# A nanobody against a Phytophthora DUF6818 protein

A phenylalanine sat on a loop rich in glycine and asparagine, offering an aromatic ring amid polar backbone. It marked the site studied here on a DUF6818 domain-containing protein from Phytophthora, where neighbouring helices supplied both hydrophobic and charged side chains.

Target sequence: MVQRGRRAGYHNYSVNEQMLLCTVAAEVKPLGRNMWEEVALEYNSRRGRSWLERDYDSLRRKFRNLYGKTKPTGNNDGFPPKLRPIALAHEVQYAIEMKGGAHVA

Starting nanobody: QVQLVESGGGLVQAGGSLRLSCAASGSISSISIMGWYRQAPGKERELVAAILFLGTTNYADSVKGRFTISRDNAKNTVYLQMNSLKPEDTAVYYCNFQDLLPDPPSGKTYDYWGKGTPVTVSS

A model of the two together, with the target as the first chain:
């Protein structure tokens, strides 16, 4: 029996994995499935040697999970390492949306 | 390798304003946190303000409403507009640049600091 959707490619992401994902997404600014495959190629070429290889669907879903969290407004400590992926995902998503709007215009 | 050059510090009377600038040069990633920290004599260095590459900001409670951080990504420069200055703001102000592109073999990010620019607010 094949488990549908949610569990395919889902594994816990470390903070460093989340940071690399957001960094690559910021560089690629993916506007659809084919560009998420480009994110996966770049992510896996740059991942730590002990890190799990991630397919495009796992990376895209993790990115959307980060973006779906409340945008950090910070505190007296600035952007603690644990909150940086969430803050970065929000900025990256905004940049992706601006890129898509520029193509339409 | 990133080099940071700060400017804009000096002596100002309470209630006055100063604008600090910090230009980053070298091999620069746009994916960064830039910020300002300060250290008064005998105290620990503390955050003043930080800004992500598209403008998400964070401020220390002690400066909210008085200080504004901004950045110009085309010039790789971060600014701190300091209004309604108080004697308690007297400190050396340090520019900070955090390169968020991890080193894939180690997973590390890199932290760069300026030399500091002194700000004195007289009563």
């Amino acid at each position: 029996m094949v488990q549908r959707g949610r569990r395919a490619g889902y594994h816990n992401y470390s903070v460093n994995e989340q940071m690399l994902l957001c960094t690559v997404a910021a560089e690629v600014k993916p506007l659809g499935r084919n560009m998420w495959e480009e994110v996966a190629l770049e992510y896996n070429s740059r991942r730590g040697r002990s890190w799990l290889e991630r397919d495009y669907d796992s990376l895209r879903r993790k990115f959307r999970n980060l973006y779906g969290k409340t945008k950090p407004t910070g505190n007296n400590d600035g952007f603690p390492p644990k909150l940086r992926p969430i803050a970065l995902a929000h900025e990256v998503q905004y940049a992706i949306e601006m890129k898509g709007g520029a193509h339409v215009a | 390798q990133v080099q940071l050059v700060e400017s804009g510090g000096g002596l100002v009377q309470a209630g006055g304003s100063l604008r600090l600038s910090c230009a980053a040069s070298g091999s620069i990633s746009s994916i960064s946190i830039m910020g300002w920290y300060r250290q008064a004599p005998g105290k620990e260095r503390e955050l003043v303000a930080a800004i992500l590459f598209l403008g998400t900001t964070n401020y220390a409670d002690s400066v909210k409403g008085r200080f504004t951080i901004s950045r110009d990504n085309a010039k790789n420069t971060v600014y701190l507009q300091m209004n309604s200055l108080k004697p308690e703001d007297t400190a050396v102000y340090y520019c900070n640049f955090q390169d968020l592109l991890p080193d894939p073999p180690s997973g590390k990010t890199y932290d760069y600091w300026g030399k500091g620019t002194p700000v004195t607010v007289s009563s």

Every structure was predicted and every binding outcome inferred from those models, with nothing measured. Numbering runs sequentially along each chain and follows no antibody scheme. Edits always refer to the binder, and the residues it touches belong to the target. Each variant was made from, and compared with, the best design so far, called the reference.

## The Phe79 loop and the helix around Thr23

The first variant was L52F+N58L+Y59V+L101M. In CDR2, Leu52 lay against target Phe79, Ala87 and Glu91, Asn58 hydrogen-bonded to the backbone of the Phe79 loop, and Tyr59 grazed Asn75. In CDR3, Leu101 touched Thr23. Predicted binding was reduced. No reliable pose emerged, so the loss of Asn58's hydrogen bonds was only a possible cause.

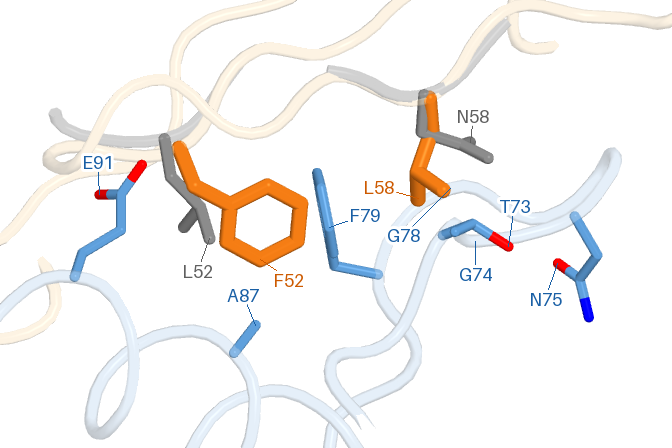
N58L and L52F overlaid on the reference pose near target Gly78, Phe79 and Glu91, with old side chains gray, new ones orange and target residues blue. Throughout, dashed lines are the polar contacts of just the one model drawn; the text counts only contacts that most of the models share.

L100G+L101Y changed two CDR3 leucines, the first resting on target Met19 and Arg84, the second on Thr23. Predicted binding was essentially unchanged, and the reference stayed. Gly100 hardly reached the target, while Tyr101 met Thr23 and Arg46. New packing there and elsewhere may have offset the missing side chain.

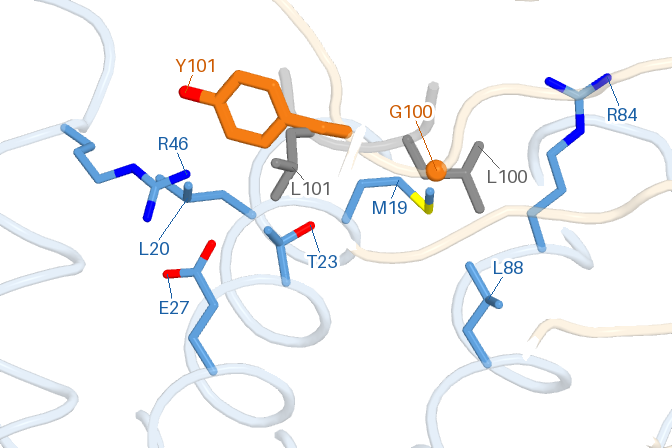
L101Y and L100G beside target Met19, Thr23, Arg46 and Arg84.

In I33L+L52D+T57S+N58I, all four original residues touched target Phe79, though Thr57 did so only lightly. The calculation strongly disfavored this variant and could not place it with confidence. Burying an aspartate beside a phenyl ring and the acidic Glu91 would plausibly be costly, but that edit was not isolated.

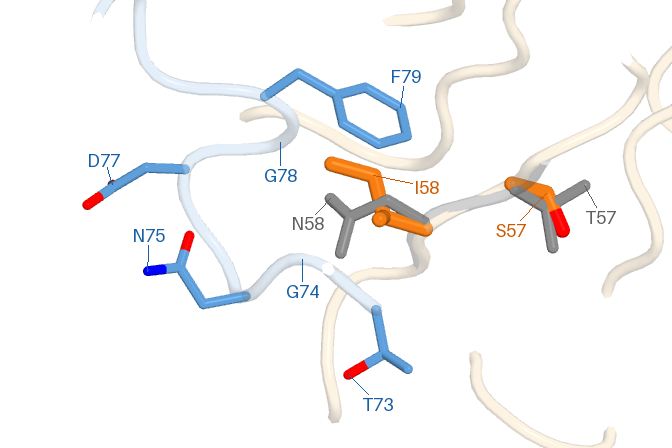
N58I and T57S overlaid on the reference pose near target Asn75, Gly78 and Phe79.

I33L+L101S+P102L replaced CDR1's Ile33, which contacted target Phe79 and Arg84, along with Leu101 on Thr23 and Pro102, which had no steady partner. The variant was level by the score and was not kept. Leu33 still met Phe79, while Ser101 only brushed Thr23, suggesting that leucine at 101 had contributed little.

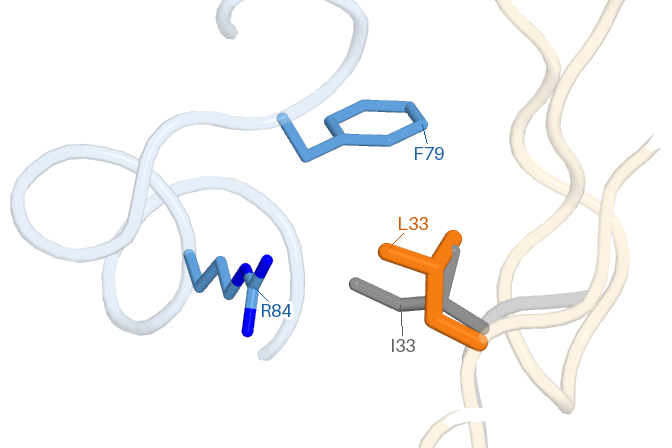
I33L beside target Phe79 and Arg84.

I33R+P104G altered the same isoleucine and a CDR3 proline that skimmed target Arg46. A large predicted loss followed, with no dependable pose. Arginine at 33 would bring charge into a hydrophobic contact beside the positive Arg84, although a more flexible CDR3 could also have mattered.

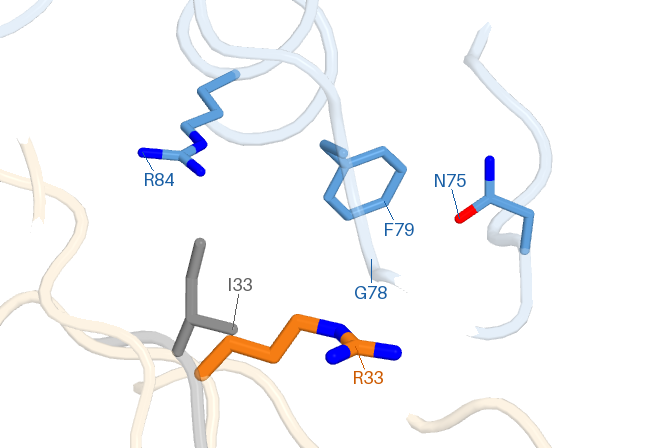
I33R near target Gly78, Phe79 and Arg84.

G55R+L101K+P105R involved Gly55, whose backbone bonded to target Glu91, Leu101 on Thr23, and Pro105, which lacked a stable contact. The modelled interaction became much stronger, and this variant became the reference. Arg55 kept the backbone bond and lay against Tyr94. Lys101 formed a salt bridge with Glu27, despite the like charge of target Arg46 nearby, while Arg105 found no steady partner. The added packing and charge pairing were plausible causes, but their shares could not be separated.

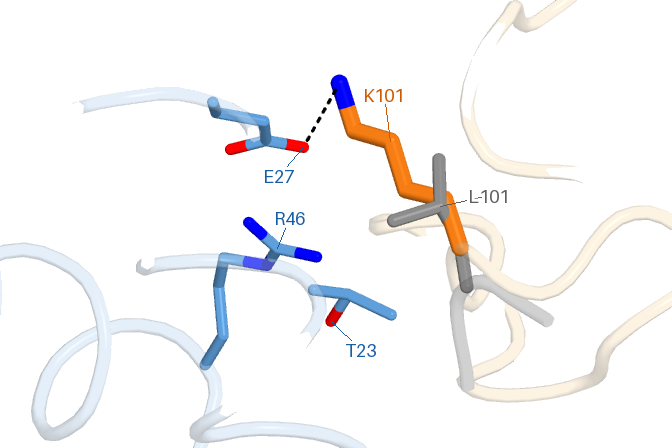
L101K among target Thr23, Glu27 and Arg46.

## CDR1 and CDR2 between Phe79 and Glu91

I31L+L54I+T56V came next. Ile31 now rested on target Thr23, Ala26 and Glu27, and Leu54 on Glu91, Tyr94 and Ala95. Thr56 touched Phe79 and bonded to Glu91 through both backbone and hydroxyl. The variant was far inferior by the score. Ile54 preserved its contacts, but Leu31 made only glancing ones, and Val56 lost the side-chain bond. Valine has threonine's shape without its hydroxyl, so leaving Glu91 short of a partner probably contributed.

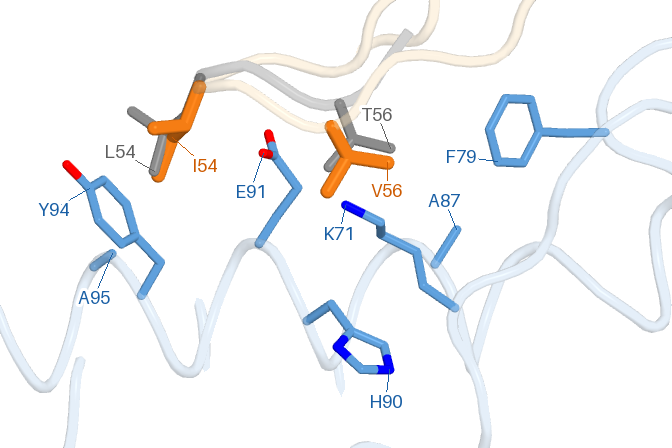
T56V and L54I near target Lys71, Glu91 and Tyr94.

I31Y+N58S changed Ile31 on that same helix patch and Asn58, now bonded to the backbone of target Gly74 and Gly78. The modelled interaction weakened. Tyr31 retained Ala26 and Glu27 but not Thr23, and Ser58 touched the loop without hydrogen-bonding to it. Serine may have been too short to reach the backbone partners.

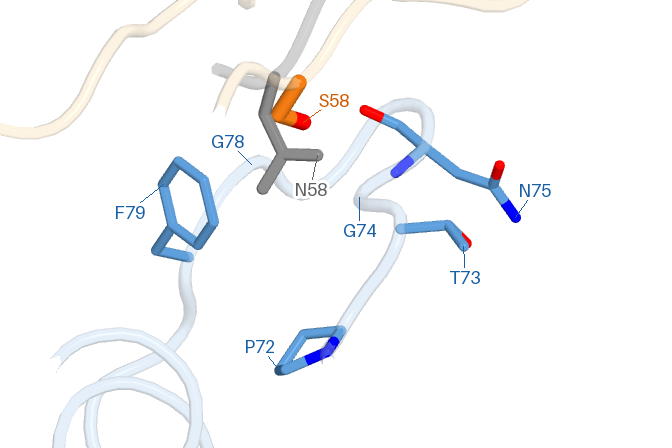
N58S beside target Gly74, Gly78 and Phe79.

I31R+T57V+N58G revisited both positions and included Thr57, at the edge of target Phe79. Predicted binding was greatly reduced. The pose was too uncertain to read, though glycine necessarily removed the side chain that had gripped the loop.

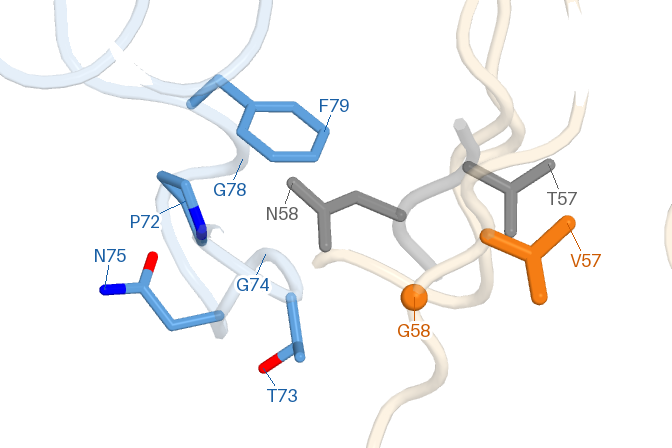
N58G and T57V near target Gly74, Gly78 and Phe79.

I51T+L52F+N58L+Y59F combined edits at Leu52 and Asn58, both against target Phe79, with edits at two residues that only skirted its loop. The calculation disfavored it. Phe52 added a contact with Leu88, but Leu58 lay on the loop without hydrogen bonds, and binder Ala50 and Thr56 lost their packing against Phe79. Extra hydrophobic bulk apparently did not make up for the earlier fit.

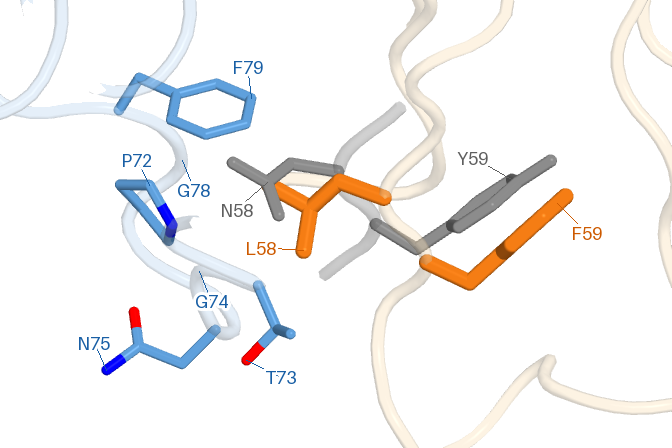
N58L and Y59F beside target Thr73, Gly74, Gly78 and Phe79.

A50G+I51E+L54T affected Ala50 on target Phe79, Ile51 at its margin, and Leu54 on the Glu91 helix. The predicted loss was large, and no trustworthy complex was obtained. Reduced hydrophobic surface or a disturbed CDR2 fold could have been responsible, since the isoleucine at this position usually points into a nanobody's core.

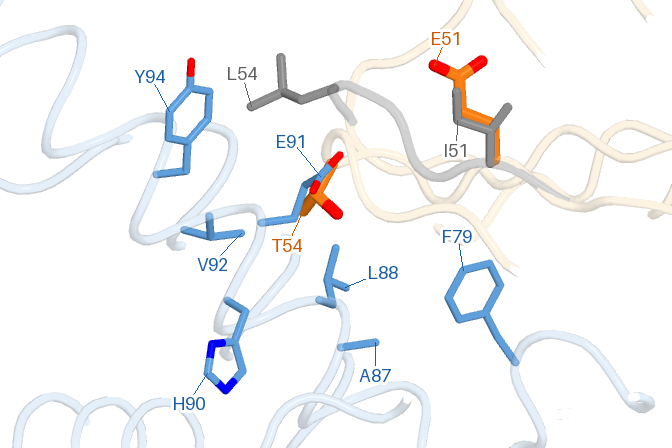
L54T and I51E overlaid on the reference pose near target Phe79, Glu91 and Tyr94.

F53S+T56N replaced the ring covering target Leu88, Glu91 and Val92, together with the threonine bonded to Glu91. The modelled interaction became much weaker. Ser53 bonded to Glu91 and Asn56 to the backbone of Ala87, but binder Leu52 left Phe79 and Leu54 lost its hold on Glu91. The new hydrogen bonds seemed a poor exchange for aromatic packing and the original bond network.

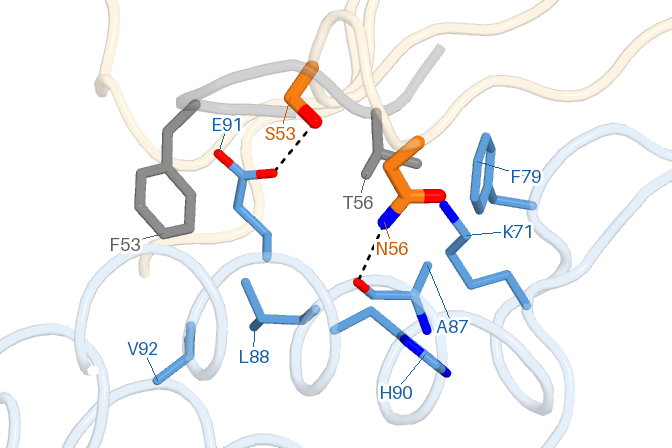
T56N and F53S near target Ala87, Leu88, Glu91 and Val92.

I33E+L52F+R55T+K101L changed two residues touching target Phe79, the arginine on Tyr94 and the lysine paired with Glu27. The variant was strongly disfavored by the calculation. The binder shifted, Glu33 lost Phe79 and Arg84, and Thr55 lost Tyr94. Phe52 added Leu88, while Leu101 traded the salt bridge for packing. As with I33R, charge at position 33 may have been unsuitable, but the shift obscured individual effects.

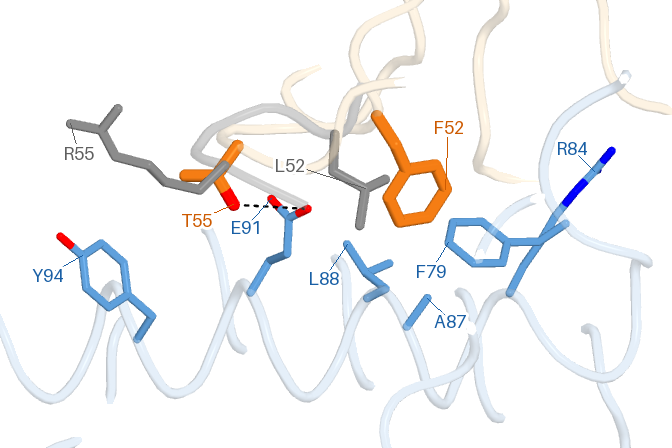
L52F and R55T near target Phe79, Leu88, Glu91 and Tyr94.

## CDR3 and the patch around Met19

P102F+D103E changed a proline that only just reached target Thr23 and an aspartate with no lasting contact. Predicted binding improved, and both edits entered the reference. Phe102 settled against target Asn16, Met19, Leu20 and Trp51, and its backbone bonded to Thr23. Binder Pro104 also gained Leu20, whereas Glu103 had no steady partner. Covering this largely hydrophobic patch was the likeliest explanation, although the edits were not tested apart.

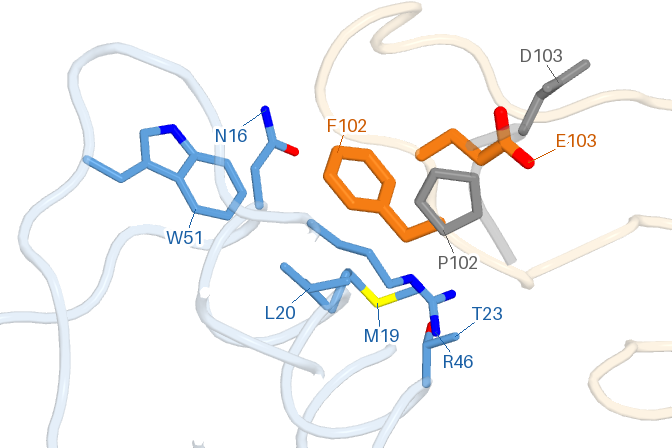
P102F and D103E near target Asn16, Met19, Leu20 and Trp51.

I51P+L100F+F102Y altered that new ring, Ile51 at the fringe of target Phe79, and Leu100 on Met19, Arg84 and Leu88. The result was far inferior by the score. Tyr102 kept the phenylalanine's contacts, but Phe100 retained only Leu88, and the binder moved, drawing its Ile33 off Phe79. Proline in a strand or crowding at position 100 could have caused the displacement.

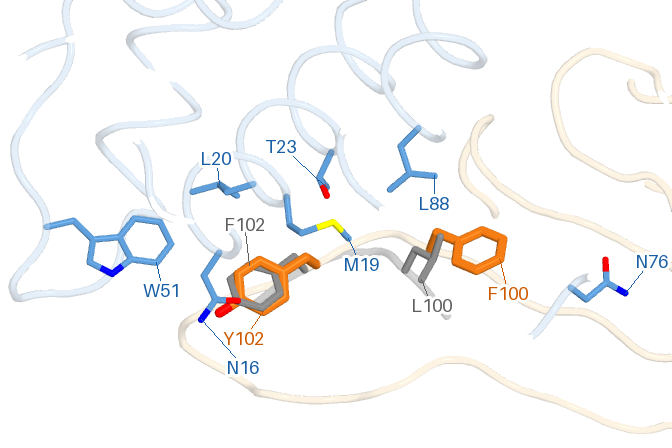
F102Y and L100F near target Met19, Leu20, Trp51 and Leu88.

## Around Arg84 and along the Glu91 helix

N58R+Q98E replaced the asparagine bonded to the target's loop backbone and a CDR3 glutamine bonded to Arg84. Predicted binding was about the same, so the reference stood. Arg58 bonded to the backbone of Pro72 while still touching Gly78 and Phe79, and Glu98 formed a salt bridge with Arg84. One set of polar contacts seemed to have replaced another of similar value.

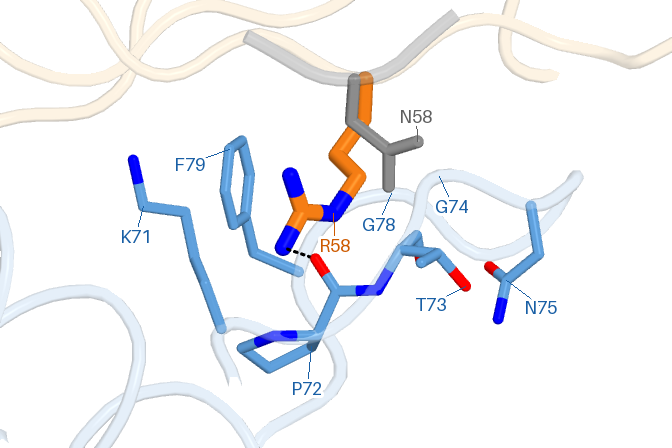
N58R beside target Pro72, Gly78 and Phe79.

F53Y+L54I+N58R+Q98E joined that pair to edits of Phe53, on target Leu88, Glu91 and Val92, and Leu54, on Glu91, Tyr94 and Ala95. The variant was superior by the score, and all four edits were carried forward. Tyr53 additionally reached Ala26 and Ala95, Ile54 kept the backbone bond to Glu91, and Arg58 and Glu98 bonded as in the previous variant. Binder Arg55 gained a salt bridge with Glu91, and Thr56 a hydrogen bond to Lys71. Because N58R+Q98E alone had been neutral, the gain probably depended on the edits at 53 or 54, perhaps in concert with that pair.

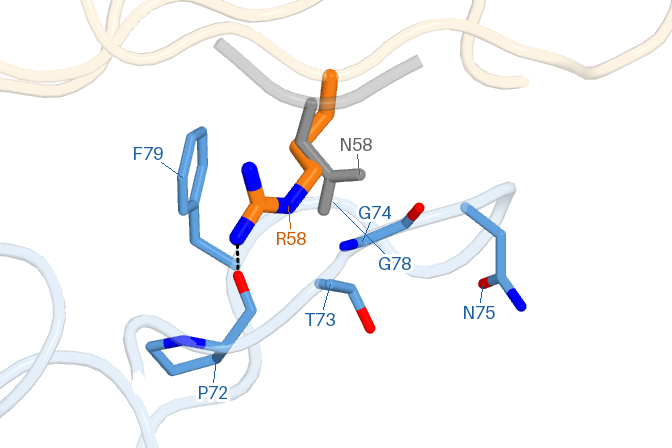
N58R near target Pro72, Gly74, Gly78 and Phe79.

I54N+E103Y changed the isoleucine lying on target Tyr94 and Ala95 and the glutamate, which by now formed a salt bridge with Arg46. Predicted binding fell sharply, and the binder could not be placed reliably. Losing hydrophobic cover, the charge pair or both could have explained it.

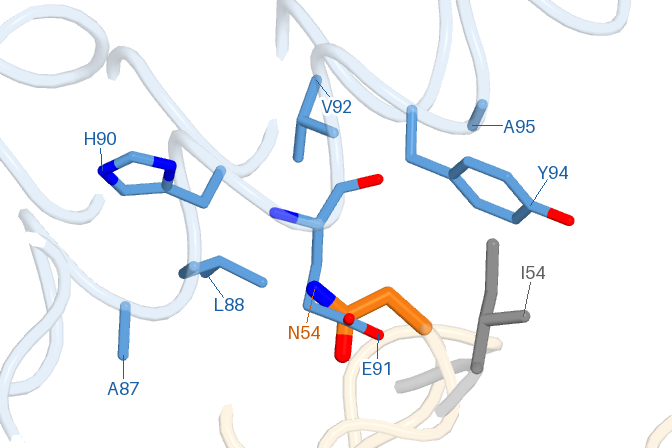
I54N overlaid on the reference pose near target Glu91, Tyr94 and Ala95.

## The interface as a whole

The best design carried F53Y+L54I+G55R+N58R+Q98E+L101K+P102F+D103E+P105R. It was far superior to the start by the score, and its interface was predicted with confidence.

Final sequence: QVQLVESGGGLVQAGGSLRLSCAASGSISSISIMGWYRQAPGKERELVAAILYIRTTRYADSVKGRFTISRDNAKNTVYLQMNSLKPEDTAVYYCNFEDLKFEPRSGKTYDYWGKGTPVTVSS

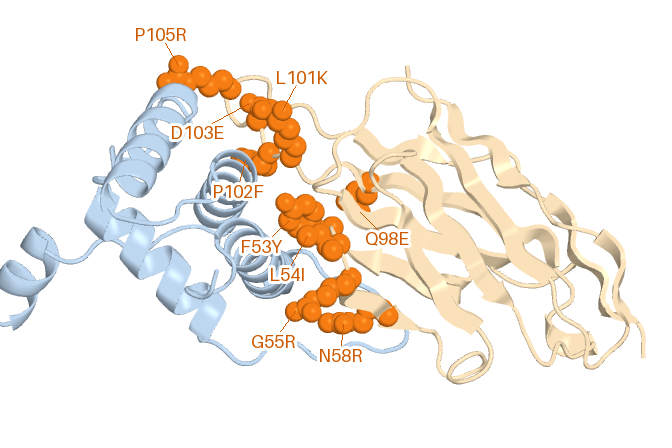
The whole final complex, with the target pale blue, the binder pale orange and side chains that differ from the start shown as orange spheres.

The predictions favored a binder that surrounded target Phe79 with modest hydrophobic side chains at 33, 50 and 52, and that bonded to the loop's backbone through asparagine or arginine at 58. Along the Glu91 helix, they favored an aromatic ring at 53, leucine or isoleucine at 54, arginine at 55 and threonine at 56, with the backbone of 54 to 56 and the threonine hydroxyl all bonding to Glu91.

In CDR3, the favored design placed leucine at 100 and an aromatic ring at 102 on the patch around target Met19. Binder Glu98, Lys101 and Glu103 complemented target Arg84, Glu27 and Arg46, respectively, although no salt bridge was tested alone.

Since edits always came in groups, the cautions were also inferences. The calculation disfavored variants that put charge beside Phe79 at 33 or 52, replaced the isoleucines at 31 or 51, enlarged Leu100, put small polar residues at 53 or 54, or gave up the hydrogen bonds from side chain 56 to Glu91 and from side chain 58 to the target's loop.